# Reading a binder interface on RsmD, one change at a time

An arginine on an exposed strand edge of the target is the most distinctive residue of this site: four neighbouring binder residues reach it at once. The target is RsmD, the enzyme that methylates guanine 966 of bacterial 16S rRNA. The binder is a 64-residue miniprotein. Every structure and every verdict below is computed; nothing was measured at a bench.

Target sequence: MRVVAGSAKGRRLAAPAGRATRPTGDRVREATFNALGSLGVVQDAEVLDAFAGSGALGIEALSRGARHATFVDRDPKAISVVQGNVETIGFGDAATILRREVARFLADELRRFDLAFLDPPYATTDEEWSALLAAVDATTLVLEANRDIDLPEGLSLRRRGRYGDTVVTIAGREPR

Starting binder: MRIRFRNGVIPVKDDDDDFDFDIRRFRDADGKRKIKLIIFNKDGKKIQERVFDNPEGASIEIID

Predicted starting complex, target first:
């Protein structure tokens, strides 16, 4: 896989072995970030890449001008891959890398993010999704799933795209 | 699970096979590259914190 655009365009990214779905990753990421770019939410953003895997989403955000990305994954193989990718590309100083379960991280985290990516396993239940959406504190959320995810009150749909079996939902938190 | 930085295995006080940890790369007040490692027990409490000089940008290695 490769960084699609920005300061690191064309740079190769390693991926953890054993991903359940792989074939459309660069295309999905391109389409997602084209939508985020038209919404104006990436530049200078504080980014969360939850369930980071290779870190491709957070790294793409950094390449396109995000200020900082926090990468969270419970899989030690993913943590090793993210470290390698951010260092090889030169984004190490803009990255915080956490080996933790995402639900536990969100329970303890007090920061508000500008942009959060939630890419949990496709087996993630509706109850688990509801809990994640209730716990994350971000202005813009990007949900990657194999189905439409219902948005709770307080989140409004900005964009939904379908790319093979992947459904990407972009939601915004309404101001109070 | 064991973790290593450069040529040294990092001892973990809690002997569990599975532990949470944070890796933060940063520059200190003098602009020198550092890496911070924070290790947590199964209850989520911080049990170790280490800061290393990291002028060449090495990674924390995870060893099975």
């Amino acid at each position: 896989m490769r960084v699609v655009a920005g300061s690191a365009k064309g740079r190769r990214l390693a991926a953890p072995a054993g991903r359940a779905t792989r074939p459309t990753g660069d295309r999905v990421r391109e389409a997602t970030f084209n939508a985020l770019g038209s919404l104006g939410v990436v530049q200078d953003a504080e980014v969360l890449d939850a369930f980071a895997g290779s870190g491709a989403l957070g790294i793409e955000a950094l390449s396109r001008g995000a200020r900082h990305a926090t990468f969270v994954d419970r899989d030690p193989k993913a943590i090793s891959v993210v470290q390698g990718n951010v260092e090889t590309i030169g984004f190490g100083d803009a990255a915080t890398i956490l080996r933790r379960e995402v639900a536990r991280f969100l329970a303890d985290e007090l920061r508000r993010f500008d942009l959060a990516f939630l890419d949990p396993p496709y087996a993630t239940t509706d109850e688990e999704w509801s809990a994640l959406l209730a716990a994350v504190d971000a202005t813009t959320l990007v949900l990657e799933a194999n189905r439409d995810i219902d948005l709770p009150e307080g989140l409004s749909l900005r964009r939904r795209g379908r790319y093979g079996d992947t459904v990407v939902t972009i939601a915004g938190r309404e101001p109070r | 699970m064991r973790i290593r930085f450069r040529n040294g295995v990092i001892p973990v006080k809690d002997d569990d096979d599975d532990f949470d940890f944070d890796i933060r790369r940063f520059r200190d007040a003098d602009g020198k590259r550092k890496i911070k490692l924070i290790i947590f027990n199964k209850d989520g409490k911080k049990i170790q914190e280490r800061v290393f000089d990291n002028p060449e940008g090495a990674s924390i290695e995870i060893i099975d």

That arginine is the target's R99. In the starting model, binder D18 and D20 form salt bridges with it, while the backbones of F19 and F21 hydrogen-bond to it. Next door, target R100 pairs with binder D22. The binder's strand 2 then runs along target strand residues 97 to 99, towards an acidic patch at target E87 and D93, where binder R25, R27 and R33 supply positive charge. Binder loop residues S59 and I60 sit by target Q83.

Each round tests one change on the best design so far, called the reference. A change is carried forward only if the prediction improves. Try to answer each question before reading on.

## The Q83 loop and the R104 edge

Binder I60 lies in a loop near the C-terminus, and its backbone hydrogen-bonds to target Q83. Give a verdict on I60→V: tighter, looser, or same binding?

Result: Looser, by prediction, so the reference keeps I60. The model offers no reliable placement for V60, so its contacts can't be read. Valine is slightly smaller than isoleucine, which may leave this spot less well filled.

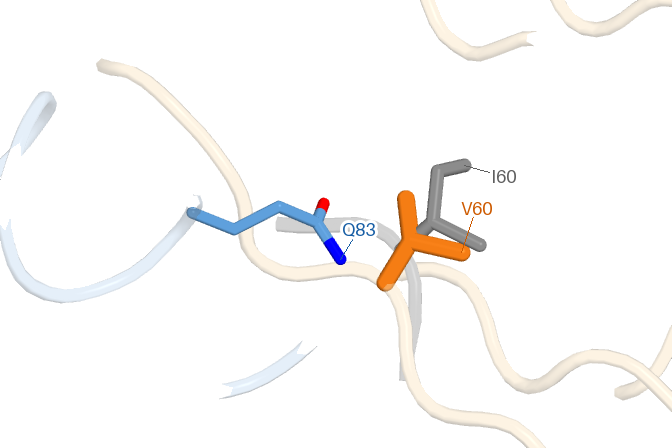
Binder I60→V near target Q83, with the variant laid onto the earlier pose; the old side chain is gray, the new one orange and the target blue. Here and below, any dashes link polar atoms that lie close in one sampled model; the text follows the consensus of the predictions, so the two can differ.

At the opposite edge, binder K42 sits in a loop where its backbone hydrogen-bonds to target R104. Will K42→R let the binder engage the target more strongly?

Result: No, about as strongly, in the model's estimate. The reference is unchanged. R42 has only a marginal contact with R104, and neighbouring D43 loses its own backbone bond there, while I62 gains packing on target P76. Both side chains are positive, like R104 itself, so the swap brings no new attraction.

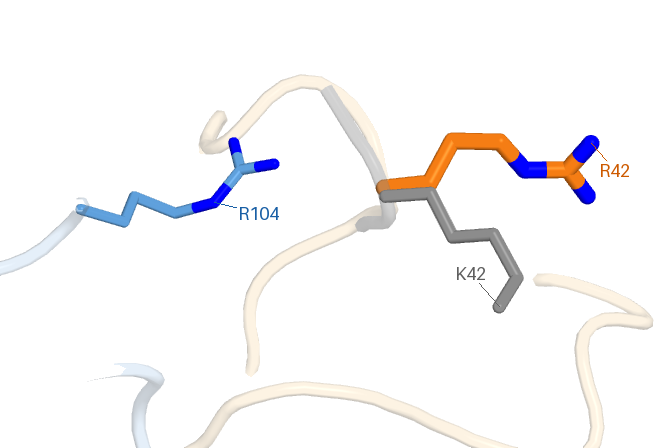
Binder K42→R beside target R104.

## The middle of strand 2 and its neighbours

Binder R25 sits mid-strand, in a salt bridge with target E87 and against G92. Claim: the R25→Y variant and the reference bind the target about equally. True or false?

Result: False; the variant is predicted to bind better. Y25 joins the reference. It hydrogen-bonds to Q83 and E87 and still packs on G92, while nearby I23 now packs on I97 and R24 on T96. An aromatic side chain with a polar tip probably suits this mixed surface, and binder R33 still answers the charge of E87.

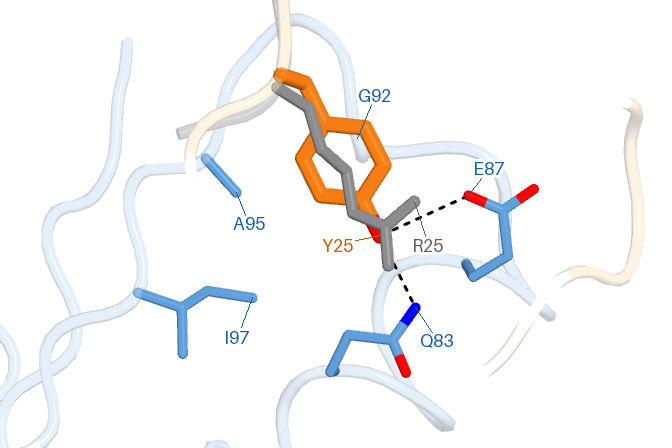
Binder R25→Y among target Q83, E87, G92, A95 and I97.

Binder F21, earlier on the same strand, packs on target P76, I79 and R99, and its backbone pairs with R99. Were the binder to carry F21→L, how would it fare against the target relative to the reference?

Result: Likely on par with the reference, which keeps F21. L21 retains the backbone pairing but loses the side-chain packing, and two outlying contacts, M1 with P76 and D64 with K77, disappear as well. Those losses would suggest a weaker design, so the contacts don't explain the tie.

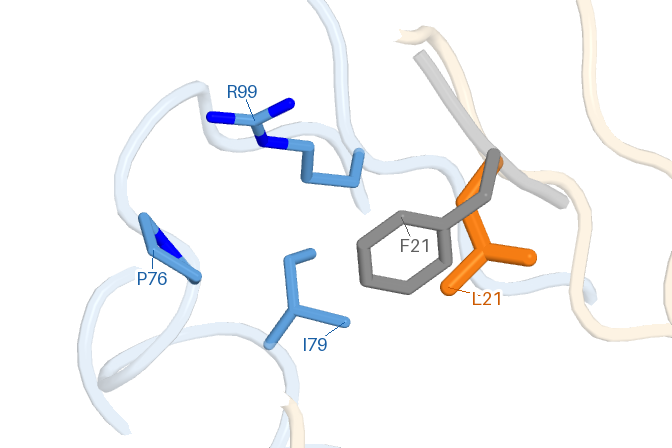
Binder F21→L near target P76, I79 and R99.

Binder S59 sits in the loop beside I60, with only a glancing contact to target Q83. So, S59→I: good idea or bad idea for binding?

Result: Good idea; predicted affinity rises, and I59 joins Y25 in the reference. The new side chain packs against E87. A larger, nonpolar side chain can cover surface that serine leaves open, which is the likely gain.

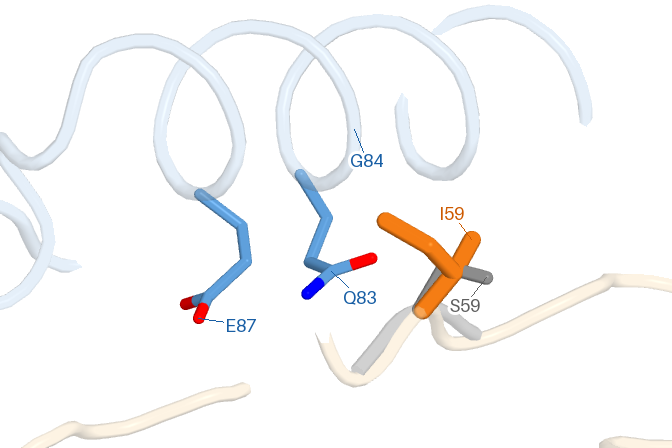
Binder S59→I facing target Q83, G84 and E87.

## From the R99 side back to the Q83 loop

Binder F19 sits in the loop leading into strand 2, and its backbone hydrogen-bonds to target R99. Give a verdict on F19→M: tighter, looser, or same binding?

Result: Much looser, according to the prediction, and F19 stays. M19 keeps the very same backbone bond, so that bond can't account for the drop. Contacts shift elsewhere: I23 leaves I97 and A58 loses its backbone bond to Q83, though Y25 and I59 gain packing. Methionine lacks phenylalanine's aromatic ring, which may matter here in a way the contacts don't show.

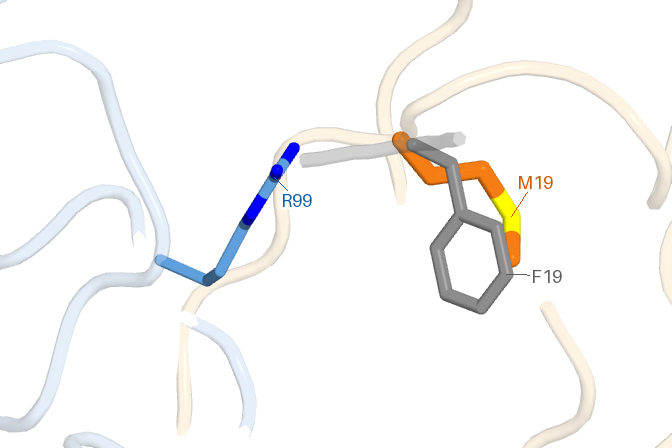
Binder F19→M next to target R99.

Back at binder I60, the reference now has its backbone bonded to target S80 and Q83 and its side chain packed on Q83. Will I60→V let the binder engage the target more strongly in this new setting?

Result: No, less strongly, as modelled, so I60 remains. V60 keeps all those contacts, and I59 even gains packing on S80 and Q83, while M1 lets go of P76. The small loss of nonpolar bulk is a possible cause, but the contacts don't settle it.

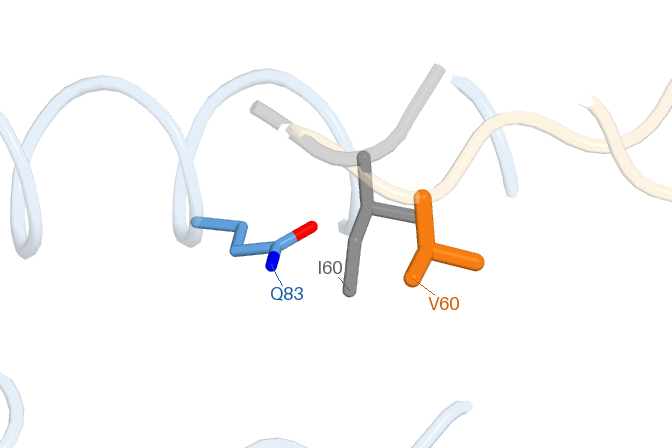
Binder I60→V at target Q83, in the design carrying Y25 and I59.

Binder R24, on strand 2, packs on target T96 and lies close to R100, a residue of the same charge. Claim: the R24→Q variant and the reference bind the target about equally. True or false?

Result: True, about equally, on the computed ranking; R24 is kept. Q24 only grazes T96 and no longer places a positive charge near R100. Less packing and less repulsion may roughly cancel.

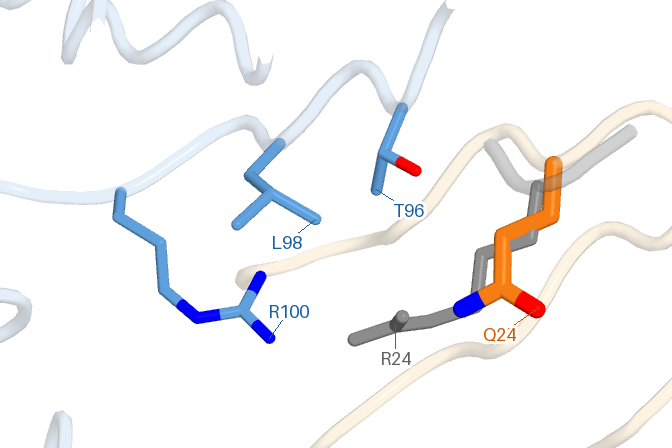
Binder R24→Q near target T96, L98 and R100.

Binder E56, in the loop before I59, makes a marginal contact with target E87. Were the binder to carry E56→T, how would it fare against the target relative to the reference?

Result: Likely far worse than the reference, which holds on to E56. This is surprising, since the change removes a negative charge near another one. T56 has no dependable modelled position, and the contacts give no reason for the fall.

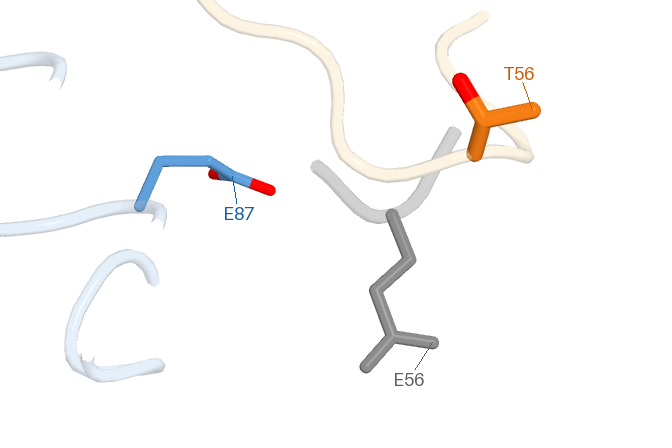
Binder E56→T near target E87, with the variant laid onto the earlier pose.

Binder F21 returns, packed on target I79 and R99 with its backbone paired to R99. And F21→Y: good idea or bad idea for binding?

Result: Bad idea; predicted binding drops, and F21 stays. Y21 repeats the same contacts, but around it M1 leaves P76, I23 leaves I97 and Y25 loses its hydrogen bond to Q83. Tyrosine adds a polar hydroxyl to an otherwise nonpolar side chain, a plausible cost beside I79. Leucine, which adds no such group, came out level.

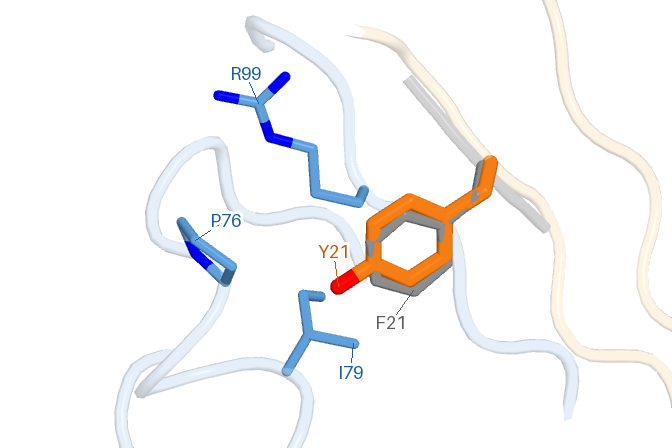
Binder F21→Y near target P76, I79 and R99.

Binder I60 again has its backbone bonded to S80 and Q83 and its side chain on Q83. Give a verdict on I60→H: tighter, looser, or same binding?

Result: Much looser, the model predicts, and I60 stays in place. H60 can't be positioned with confidence. Histidine is polar where isoleucine is nonpolar, a far bigger shift in character than valine brings, and that probably hurts.

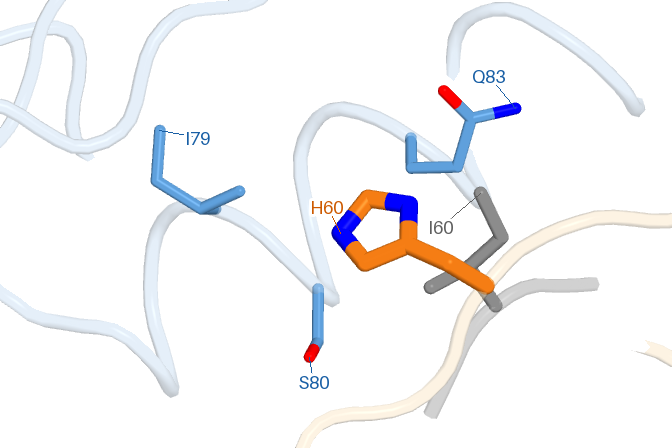
Binder I60→H near target I79, S80 and Q83.

## The acidic patch and its surroundings

Binder R33, on strand 3, forms a salt bridge with target E87. Will R33→V let the binder engage the target more strongly?

Result: No, less strongly, by the model's reckoning, and R33 stays. V33 has just a slight contact with D93. An uncharged side chain can't replace the lost salt bridge, the likeliest reason for the decline.

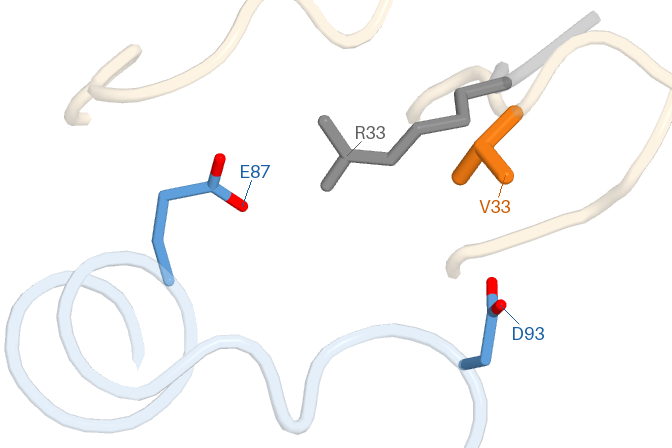
Binder R33→V near target E87 and D93.

Across the interface, binder K42 now touches target R104 only lightly. Claim: the K42→Q variant and the reference bind the target about equally. True or false?

Result: True, about equally, as far as the prediction can tell, with K42 retained. Q42 makes the same faint contact. Arginine also came out level here, so charge at this position seems to matter little.

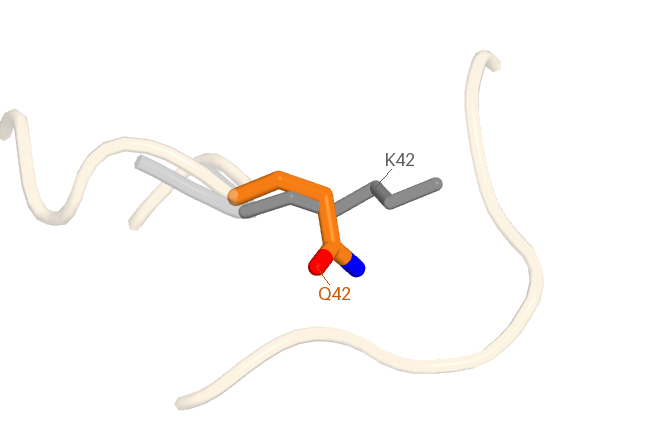
Binder K42→Q, with no target residue close enough to be drawn.

Binder Y25, carried in the reference, hydrogen-bonds to target Q83 and packs on G92. Were the binder to carry Y25→M, how would it fare against the target relative to the reference?

Result: Likely better than the reference, so M25 replaces Y25 and sits alongside I59. M25 packs on Q83, V86, E87, G92 and I97. Nearby, F21 gains contacts with P76 and R100, while R27 gives up its salt bridge with D93. A flexible, nonpolar side chain seems well suited to touching so many neighbours.

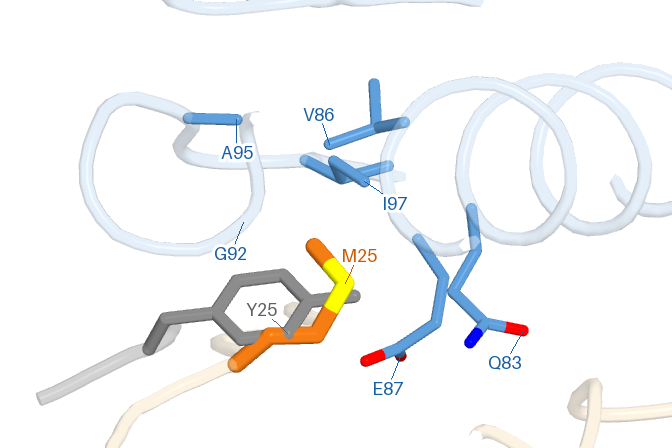
Binder Y25→M among target Q83, V86, E87, G92, A95 and I97.

Binder N54, in a loop, just reaches target E87. How about N54→R: good idea or bad idea for binding?

Result: Bad idea; binding is predicted to drop, and N54 stays. Yet R54 forms salt bridges with both E87 and D93, and R27 regains its own with D93. Meanwhile M25 loses its packing on E87 and I97. The added charge pairs may not repay that lost nonpolar contact.

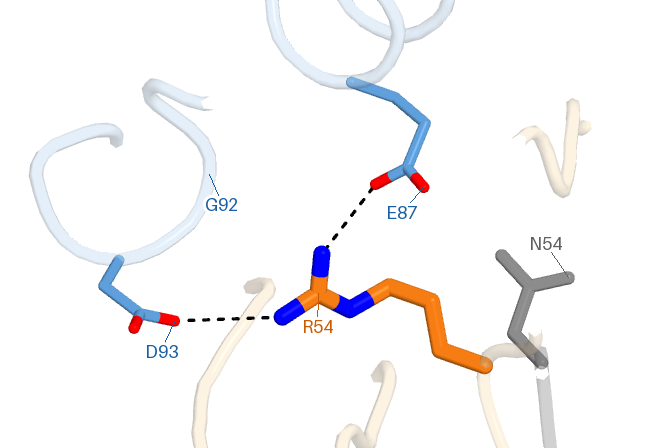
Binder N54→R near target E87, G92 and D93.

With M25 in place, binder I60 still bonds through its backbone to target S80 and Q83. Give a verdict on I60→V: tighter, looser, or same binding?

Result: Same, in the model's view, and I60 stays. V60 keeps both backbone bonds and packs on Q83, while R24 loses its hydrogen bond to T96. The same change looked worse in two earlier references, so its cost seems to depend on the surroundings.

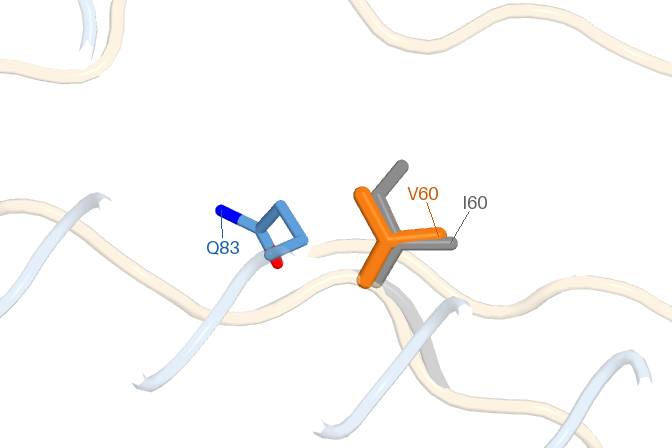
Binder I60→V at target Q83, in the design carrying M25 and I59.

## The arginine cluster, R33 and position 25

Binder D20 forms salt bridges with target R99 and R104 and packs on R100. Will D20→W let the binder engage the target more strongly?

Result: No, far less strongly, on prediction, and D20 is kept. W20 has no trustworthy placement. Tryptophan is large and uncharged, so the negative charge facing three arginines is gone, very likely a serious loss.

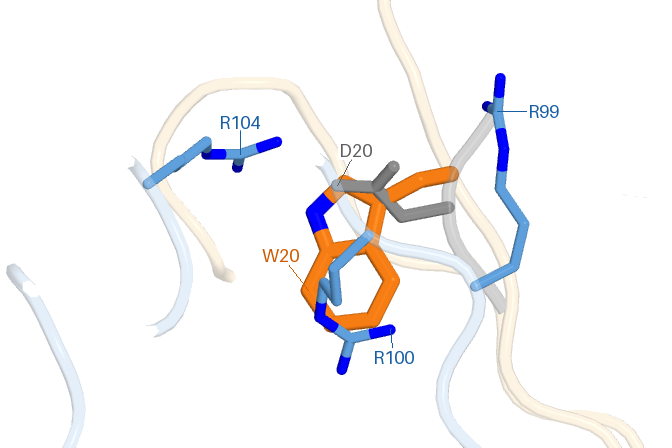
Binder D20→W facing target R99, R100 and R104, with the variant laid onto the earlier pose.

Binder R33 still holds its salt bridge with target E87. Claim: the R33→F variant and the reference bind the target about equally. True or false?

Result: False; the variant is predicted to bind far worse, and R33 remains. F33 finds no lasting contact with the target, and I62 loses its packing on K77. As with valine, the charge that met E87 is missing.

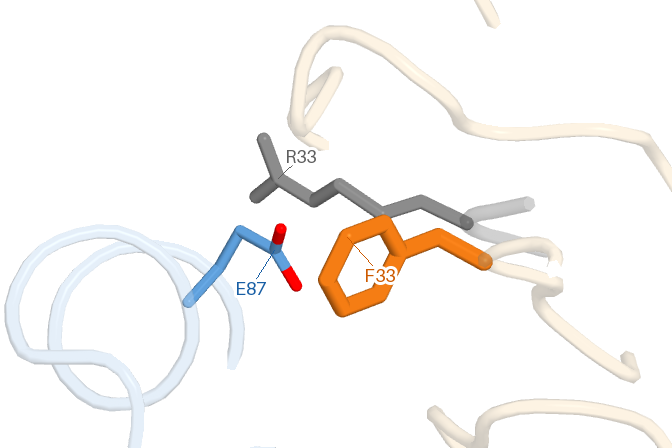
Binder R33→F near target E87.

Binder M25 packs on target Q83, V86, E87, G92 and I97. Were the binder to carry M25→K, how would it fare against the target relative to the reference?

Result: Likely far worse than the reference, which keeps M25. K25 can't be placed confidently. Lysine could in principle attract E87, but its charge is probably a poor match for a spot that rewards nonpolar contact.

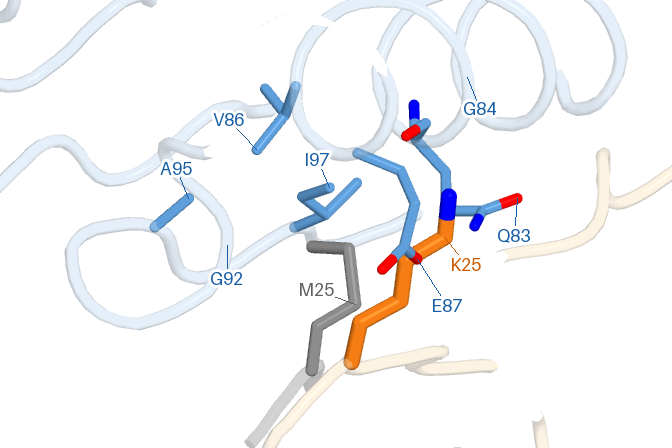
Binder M25→K among target Q83, G84, V86, E87, G92, A95 and I97, with the variant laid onto the earlier pose.

## The overall best

The best design differs from the start by two changes, R25→M (reached through tyrosine) and S59→I. It is predicted to bind far better than the starting design, with a confidently modelled interface.

Final binder: MRIRFRNGVIPVKDDDDDFDFDIRMFRDADGKRKIKLIIFNKDGKKIQERVFDNPEGAIIEIID

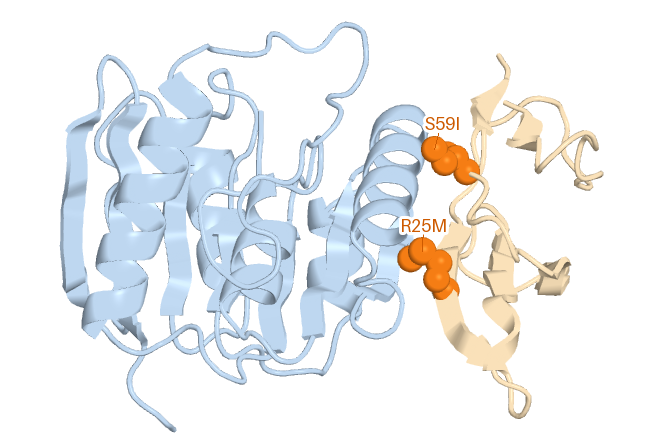
The whole final complex, with the target pale blue, the binder pale orange and the side chains that differ from the start as orange spheres.

## What this target wants from a binder

The predictions favor a nonpolar centre framed by well-placed charges. At binder position 25, facing Q83, V86, E87, G92 and I97, they favor methionine over tyrosine, and tyrosine over arginine; lysine fares very badly. Position 59 gains from isoleucine, though no other replacement was tried there.

Charge pays where it has a clear partner. D20 should stay acidic opposite R99, R100 and R104, and R33 should stay positive opposite E87, since neither valine nor phenylalanine makes up for it. More charge isn't automatically better: arginine at position 54 gains salt bridges and still ranks lower.

Position 21 accepts leucine but not tyrosine, so a purely nonpolar side chain looks safest. Position 60 wants a nonpolar residue too: histidine is strongly disfavored, and valine ranges from worse to equal depending on the surrounding design. Keep F19 and E56, whose single replacements are costly for reasons the contacts leave open. Positions 24 and 42 tolerate the changes tried, so they offer freedom but little expected gain.